# Shaping a nanobody interface with a fasciclin domain-containing protein

The target is a fasciclin domain-containing protein from Nonomuraea: MADQQVVAAMAGIPELSTFVSAINQASYAATFDTSRDITVFAPVNDAFDKLPEGRLDKWLGDREALISLLGYHVVQGRKTPADLADAKLTTRQTGTITAKTTDDTITLNGEAEVTCPDIRTANATVYLIDTVLDPPS

The starting nanobody, numbered sequentially along its chain: QVQLVESGGGLVQPGGSLRLSCAASGSGFKIYWMGWYRQAPGEQRESVASMFRGGSIYYADSVKGRFTISRDNAKNTVALQMNSLKPEDTAVYYCHAFTKRDGRYKDYWGQGTQVTVSS

Co-folded model of the target and the binder:
């Protein structure tokens, strides 16, 4: 993983298959793989499986909405777990993620919990999350 | 299970046209996007065109203005009209669909159809 570009690394994680499919479908893989030193908050398949049908159609059924969603999960710079203790992060979608750590648990926007932190790839650090982050309008 | 059935490939001279068709069959699934990838020998598979459930369309830069994707939602069918074909369009073209069935997401691929553009 540490010597793979981020999309290839995530493709090796079975729990990220939906997120990877979305990246490839939006033709966003090159953007992810050519970016230097980014942080990716990657929702696991269970995070997608819990979404109501209307929300799925909003994001997965429209390419521009999908691109916005994917960009909201990406932050410039490699963020360590310490960096996420109490932070406001500007995403590639331009909206902000609030990160806070309580009892060694990192939470994003007060709702998404990091389930596997600090997965390092050649160009990115990946955090698995249990909730799809909702881009601000 | 979902099955994707492709048709319409073949040999054509440069500047010619072909129309590919793909139908998704089966029951109990919802399609979020459906479209076409292609792969030339020794190259990676690349997305060519796709249709999202909401109607938005993607085209690769190399085919914009020459290829047109269309769909028939009643038949779960997409077609790719390929005009002004060039030798660099030579590849195996794969139909692809991303679906949800029984609460799970899955990618399905056709077997591929050869498109050859040569004088």
């Amino acid at each position: 993983m540490a010597d793979q570009q981020v999309v290839a690394a995530m493709a090796g994680i079975p729990e990220l298959s939906t997120f990877v499919s979305a990246i490839n479908q939006a033709s966003y893989a090159a953007t992810f793989d050519t970016s230097r030193d980014i942080t990716v908050f990657a929702p696991v398949n269970d995070a997608f499986d819990k979404l109501p049908e209307g929300r799925l159609d909003k994001w997965l059924g429209d390419r521009e909405a999908l691109i916005s969603l994917l960009g909201y999960h990406v932050v410039q710079g490699r963020k360590t777990p310490a960096d996420l203790a109490d932070a406001k992060l500007t995403t590639r979608q331009t909206g902000t993620i609030t990160a806070k750590t309580t009892d060694d648990t990192i939470t994003l926007n007060g709702e998404a919990e990091v389930t596997c932190p600090d997965i390092r790839t050649a160009n990115a650090t990946v955090y698995l999350i249990d909730t799809v982050l909702d881009p601000p309008s | 299970q979902v099955q994707l059935v492709e048709s319409g490939g073949g040999l054509v001279q440069p500047g010619g046209s072909l129309r590919l068709s793909c139908a998704a069959s089966g029951s109990g699934f919802k399609i979020y996007w459906m479209g076409w990838y292609r792969q030339a020998p020794g190259e990676q598979r690349e997305s060519v065109a796709s249709m999202f459930r909401g109607g938005s369309i993607y085209y690769a830069d190399s085919v914009k203005g020459r290829f047109t994707i269309s769909r028939d939602n009643a038949k779960n069918t997409v077609a790719l009209q390929m005009n002004s074909l060039k030798p660099e369009d030579t590849a195996v073209y794969y139909c692809h669909a991303f679906t949800k069935r029984d609460g799970r997401y899955k990618d399905y691929w056709g077997q591929g159809t050869q498109v050859t553009v040569s004088s």

All structures and binding effects here are computed rather than measured, and may be mistaken.

## The CDR3 loop and the edge of CDR2

Problem: What does K100R+Y105S, in CDR3, do to the starting design?

Solution: The mutant comes out behind in the prediction, with no reliable placement on the target. Lys100 had formed a salt bridge with target Glu53, while Tyr105 lay against target Thr18, Phe48, Leu56 and Leu60. Serine probably cannot cover that largely hydrophobic patch, though either swap could be responsible.

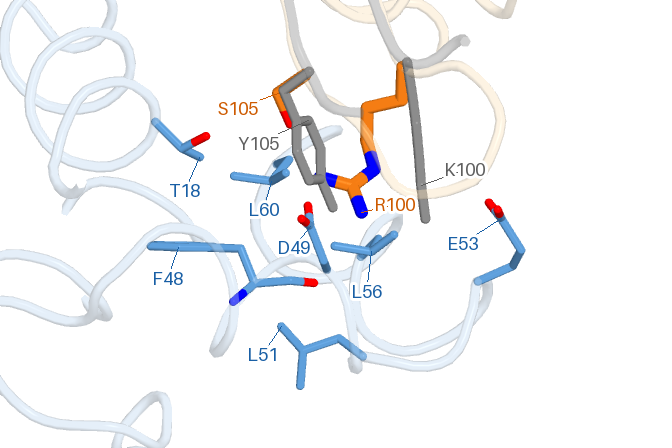
K100R+Y105S overlaid on the earlier pose near target Phe48, Glu53 and Leu56, with old side chains gray, new ones orange and target residues blue. Only one of the repeated predictions is pictured each time, with dashes for its possible hydrogen bonds; the description keeps to bonds found in a majority of the models.

Problem: How does Y58A, in CDR2, fare?

Solution: It comes out ahead in the prediction and becomes the parent, the design that further swaps build on. Tyr58 touched target Ser27 and Arg63, hydrogen-bonding to the serine; alanine keeps only the Arg63 contact. These contacts do not explain the gain.

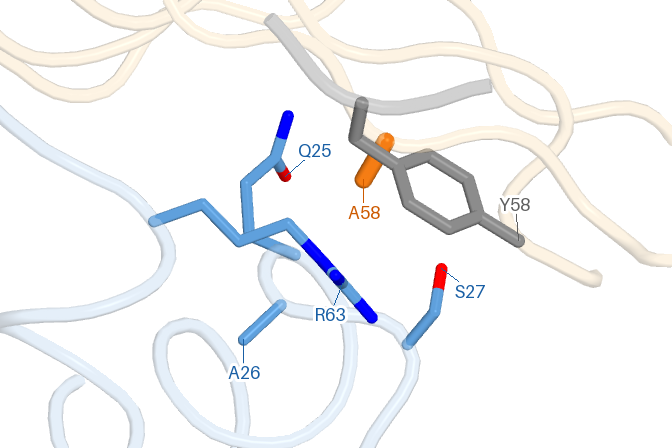
Y58A beside target Ser27 and Arg63.

## Charges and rings across the loops

Problem: What follows from K30R+G54M, spanning CDR1 and CDR2?

Solution: The prediction puts it behind the parent. Arg30 preserves the salt bridges to target Glu53 and Asp57. Met54 keeps the backbone hydrogen bond to target Gly61 and adds packing there and on Asp62. Elsewhere, binder Phe98 gains contact with target Ser21, while binder Ser56 loses its hydrogen bond to target Asp62. Added packing evidently guarantees no improvement.

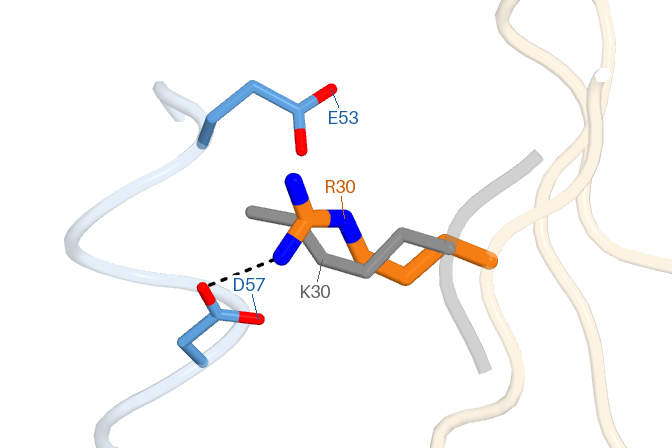
K30R beside target Glu53 and Asp57.

Problem: Where does W33D+Y105W, in CDR1 and CDR3, land?

Solution: Far behind, with no convincing model of the complex. Trp33 had rested against target Ser21, Ala22, Gln25, Leu60 and Leu66, and a small, charged aspartate plausibly suits those leucines poorly. Tryptophan may also be too bulky for Tyr105's place beside target Phe48.

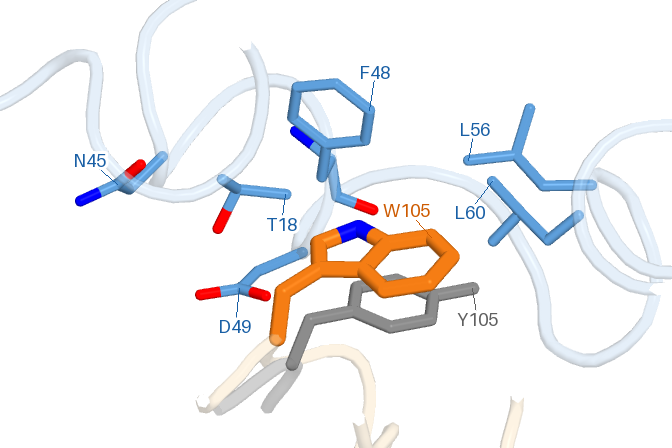
Y105W overlaid on the earlier pose near target Phe48, Leu56 and Leu60.

Problem: And F52D+Y105N, in CDR2 and CDR3?

Solution: This mutant falls far behind, and its position on the target is uncertain. Phe52 had covered target Gln25, Gly61, Asp62, Arg63 and Leu66, and Tyr105 the patch around target Phe48. Small polar replacements probably sacrifice packing at both sites.

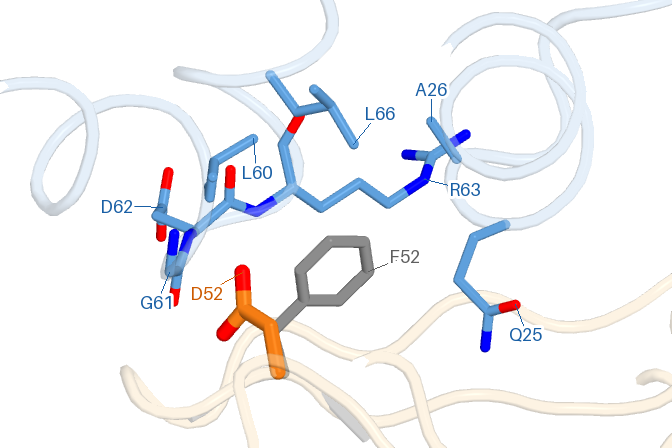
F52D overlaid on the earlier pose near target Gln25, Asp62 and Leu66.

Problem: What happens with R53Y+D107N, in the same loops?

Solution: It comes out far behind, and the modelled nanobody sits differently. Arg53 only grazed target Gly61, and Tyr53 finds no lasting partner. Asp107 hydrogen-bonded to target Ser21, whereas Asn107 bonds to target Ser17 and Thr18. Either swap could drive the shift.

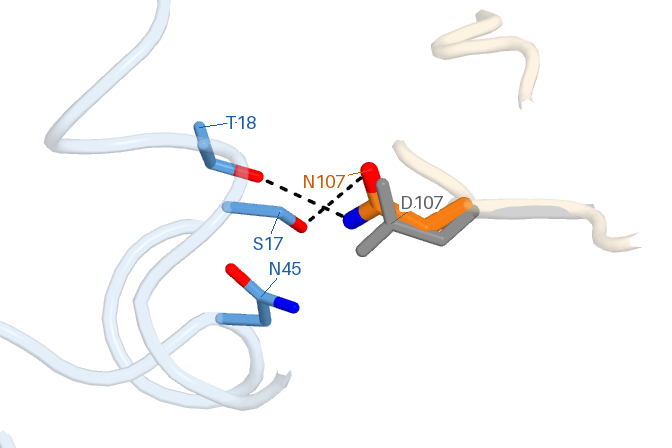
D107N near target Ser17 and Thr18, with the earlier binder overlaid on the mutant's pose.

Problem: How does another CDR2 and CDR3 pairing, R53Q+F98S, compare?

Solution: The prediction leaves it far behind, without a dependable arrangement. Arg53 had little contact to lose, while Phe98 leaned on target Thr18. Losing that ring is a plausible cause, but the swaps are not tested separately.

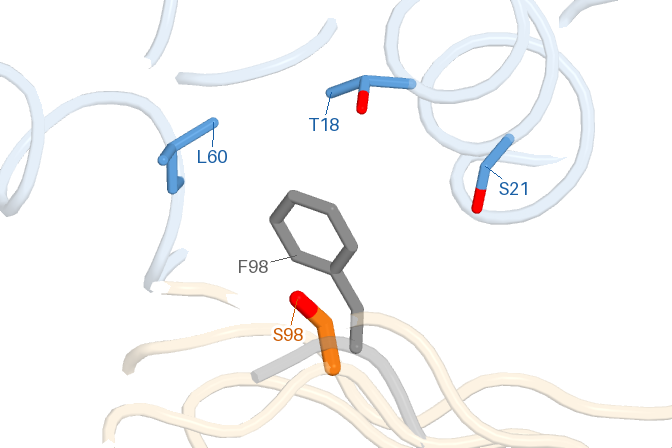
F98S overlaid on the earlier pose near target Thr18 and Ser21.

Problem: What about Y32L+I57Y, in CDR1 and CDR2?

Solution: It ends far behind and cannot be placed reliably. Tyr32 packed against target Asp57 and Leu60 and hydrogen-bonded to Asp57, which a leucine side chain cannot do. Ile57 merely brushed target Arg63, though a larger residue there may carry its own cost.

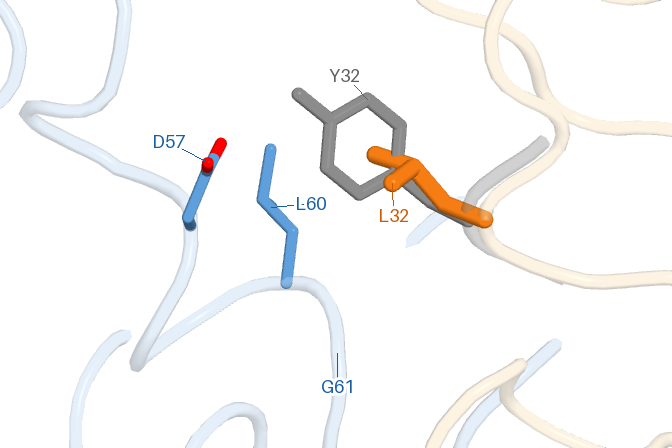
Y32L overlaid on the earlier pose near target Asp57 and Leu60.

## Around target Glu53 and Leu56

Problem: Which way does K100H+Y105F, in CDR3, move the design?

Solution: Ahead in the prediction, so both swaps join Y58A in the parent. Position 100 trades its salt bridge with target Glu53 for packing on target Leu56. Phe105 loses tyrosine's contacts with target Asp49 but still covers Phe48, Leu56 and Leu60, and binder Tyr32 now reaches target Leu56 too. Nonpolar coverage may matter more here than the surrendered polar contacts.

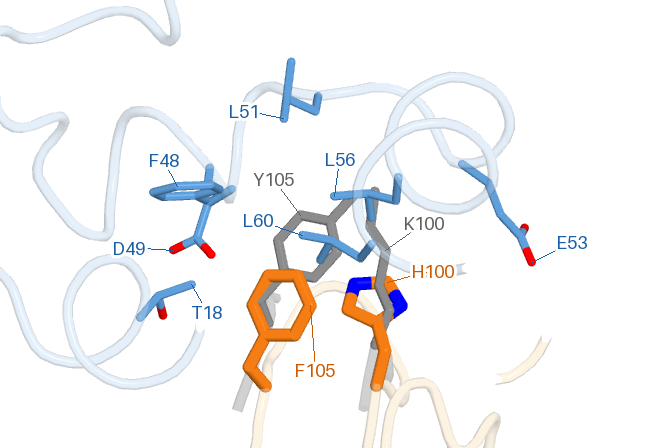
K100H+Y105F beside target Phe48, Glu53, Leu56 and Leu60.

Problem: What does K30Y, in CDR1, do by itself?

Solution: The mutant drops far behind, with no trustworthy modelled complex. Lys30 lay against target Glu53 and formed salt bridges with it and Asp57. This acidic pair probably wants a positive charge, which tyrosine lacks.

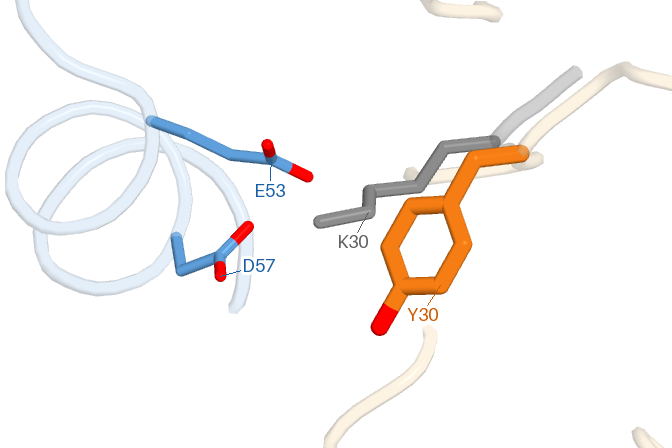
K30Y overlaid on the earlier pose near target Glu53 and Asp57.

## CDR2 and its neighboring loops

Problem: How does F52Y+H100R, in CDR2 and CDR3, turn out?

Solution: It comes out ahead in the prediction and is the new parent. Tyr52 retains phenylalanine's packing and adds a hydrogen bond to target Gln25. Arg100 still touches target Leu56 and also hydrogen-bonds to the backbone of target Asp49. Both add a polar link without giving up packing, so either may contribute.

Elsewhere, binder Arg53 gains a salt bridge to target Asp57, and binder Phe98 and Phe105 reach target Ser21 and Thr18, respectively. Binder Tyr32 stops packing against target Asp57, and binder Tyr37 loses its contacts with target Gln25.

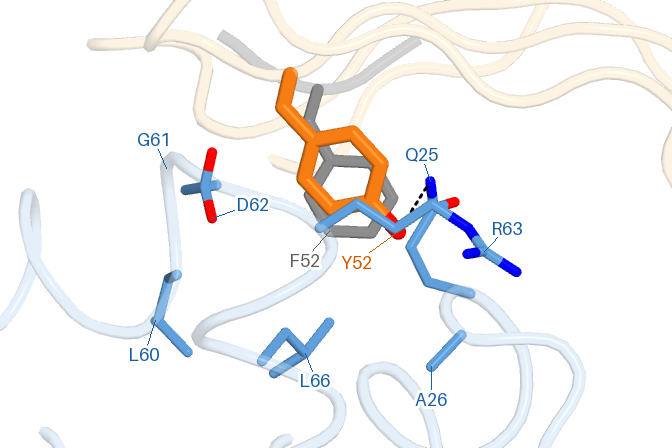
F52Y beside target Gln25, Arg63 and Leu66.

Problem: What if CDR1 and CDR3 change together, as K30Y+K106E?

Solution: The result is far behind the parent, with no settled placement. Lys106 had no consistent target contact, whereas Lys30 paired with target Glu53 and Asp57. Since K30Y alone was a large setback, it probably suffices to explain this one.

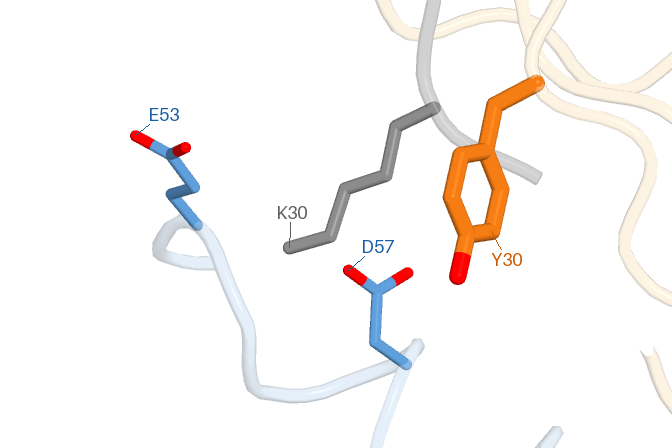
K30Y beside target Glu53 and Asp57.

Problem: Where does D107T, in CDR3, leave the design?

Solution: Far behind in the prediction. Asp107 hydrogen-bonded to target Ser21, which threonine hardly reaches. A carboxylate is a good acceptor for a serine hydroxyl, and threonine's shorter reach and branched shape may prevent a substitute bond.

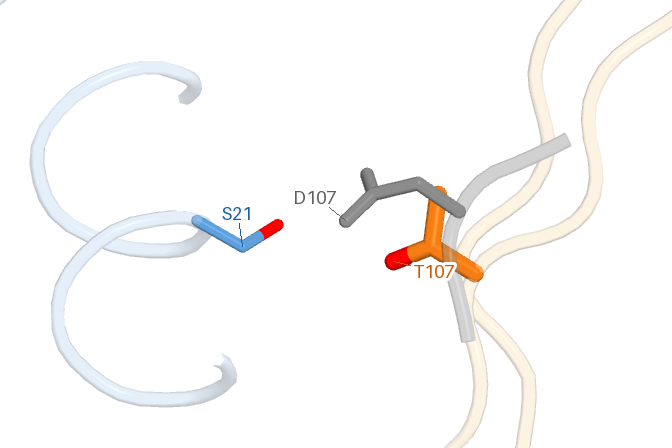
D107T beside target Ser21.

Problem: What is the effect of Y52L, in CDR2?

Solution: The mutant trails far behind, and its docking is uncertain. Tyr52 had spread across target Gln25, Gly61, Asp62, Arg63 and Leu66. Leucine is hydrophobic but offers neither a flat ring nor a hydroxyl for target Gln25.

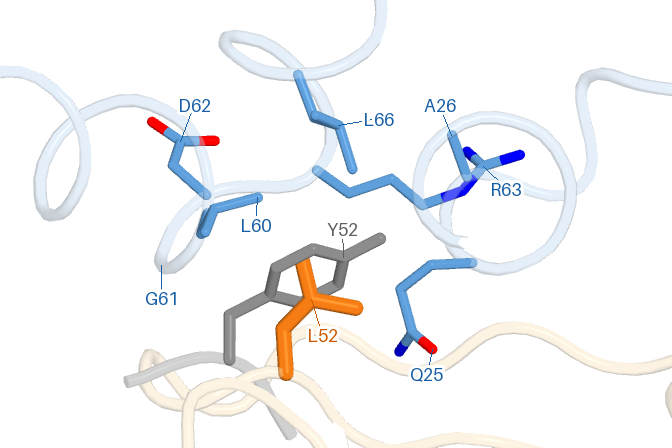
Y52L beside target Gln25, Arg63 and Leu66.

Problem: And Y52V, at the same position?

Solution: Valine also comes out far behind, without a credible complex. It is smaller still and unlikely to span tyrosine's footprint from target Gln25 to Arg63. Because phenylalanine served in earlier parents, the missing ring seems a better explanation than the missing hydroxyl.

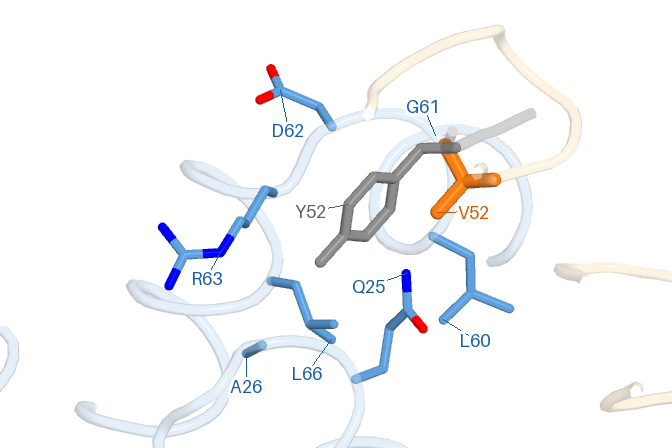
Y52V beside target Gln25, Arg63 and Leu66.

Problem: How does Y32W+F98Y, in CDR1 and CDR3, fare?

Solution: The prediction places it far behind and yields no reliable arrangement. Tyr32 lay on target Leu56 and Leu60 and hydrogen-bonded to Asp57, while Phe98 met target Thr18 and Ser21. Both swaps enlarge an aromatic side chain, so one or both sites may lack room.

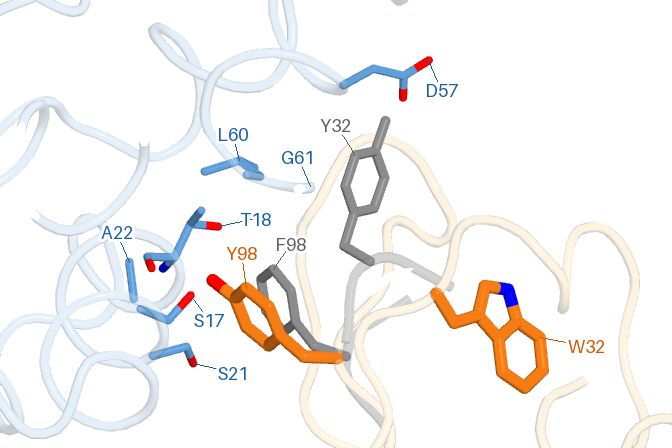
Y32W+F98Y overlaid on the earlier pose near target Thr18, Ser21, Asp57 and Leu60.

## The whole interface

The best design, F52Y+Y58A+K100R+Y105F, comes out far ahead of the start in the prediction, with a confidently modelled interface.

Its sequence is: QVQLVESGGGLVQPGGSLRLSCAASGSGFKIYWMGWYRQAPGEQRESVASMYRGGSIAYADSVKGRFTISRDNAKNTVALQMNSLKPEDTAVYYCHAFTRRDGRFKDYWGQGTQVTVSS

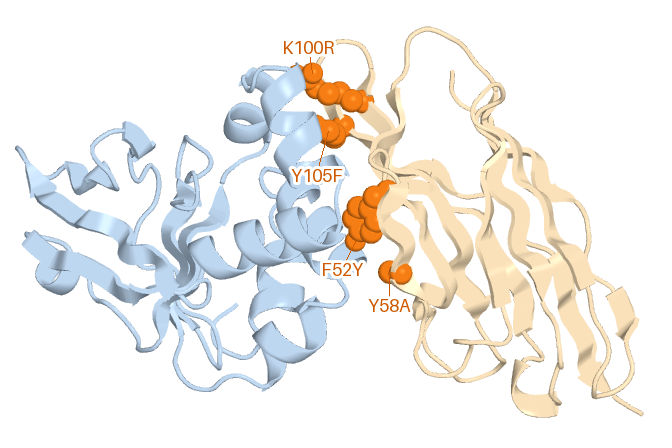
The final complex, with the target pale blue, the binder pale orange and side chains changed from the start as orange spheres.

The predictions favor aromatic coverage of the target's hydrophobic surface: binder Phe105 over target Phe48, Leu56 and Leu60, binder Tyr32 and Trp33 around target Leu60, and binder Phe98 against target Thr18 and Ser21. The clearest case for a ring is binder position 52, where tyrosine also bonds to target Gln25.

Around these rings, they favor binder Lys30 facing target Glu53 and Asp57, binder Asp107 at target Ser21, and a small alanine at binder position 58. Binder Arg100 fits alongside Phe105, hinting that Y105S was the liability when first paired with K100R.

Single swaps argue against leucine or valine at binder position 52, tyrosine at 30 and threonine at 107. The predictions also discourage replacing the other rings named here with small polar residues or bulkier aromatics, although that evidence comes only from paired swaps.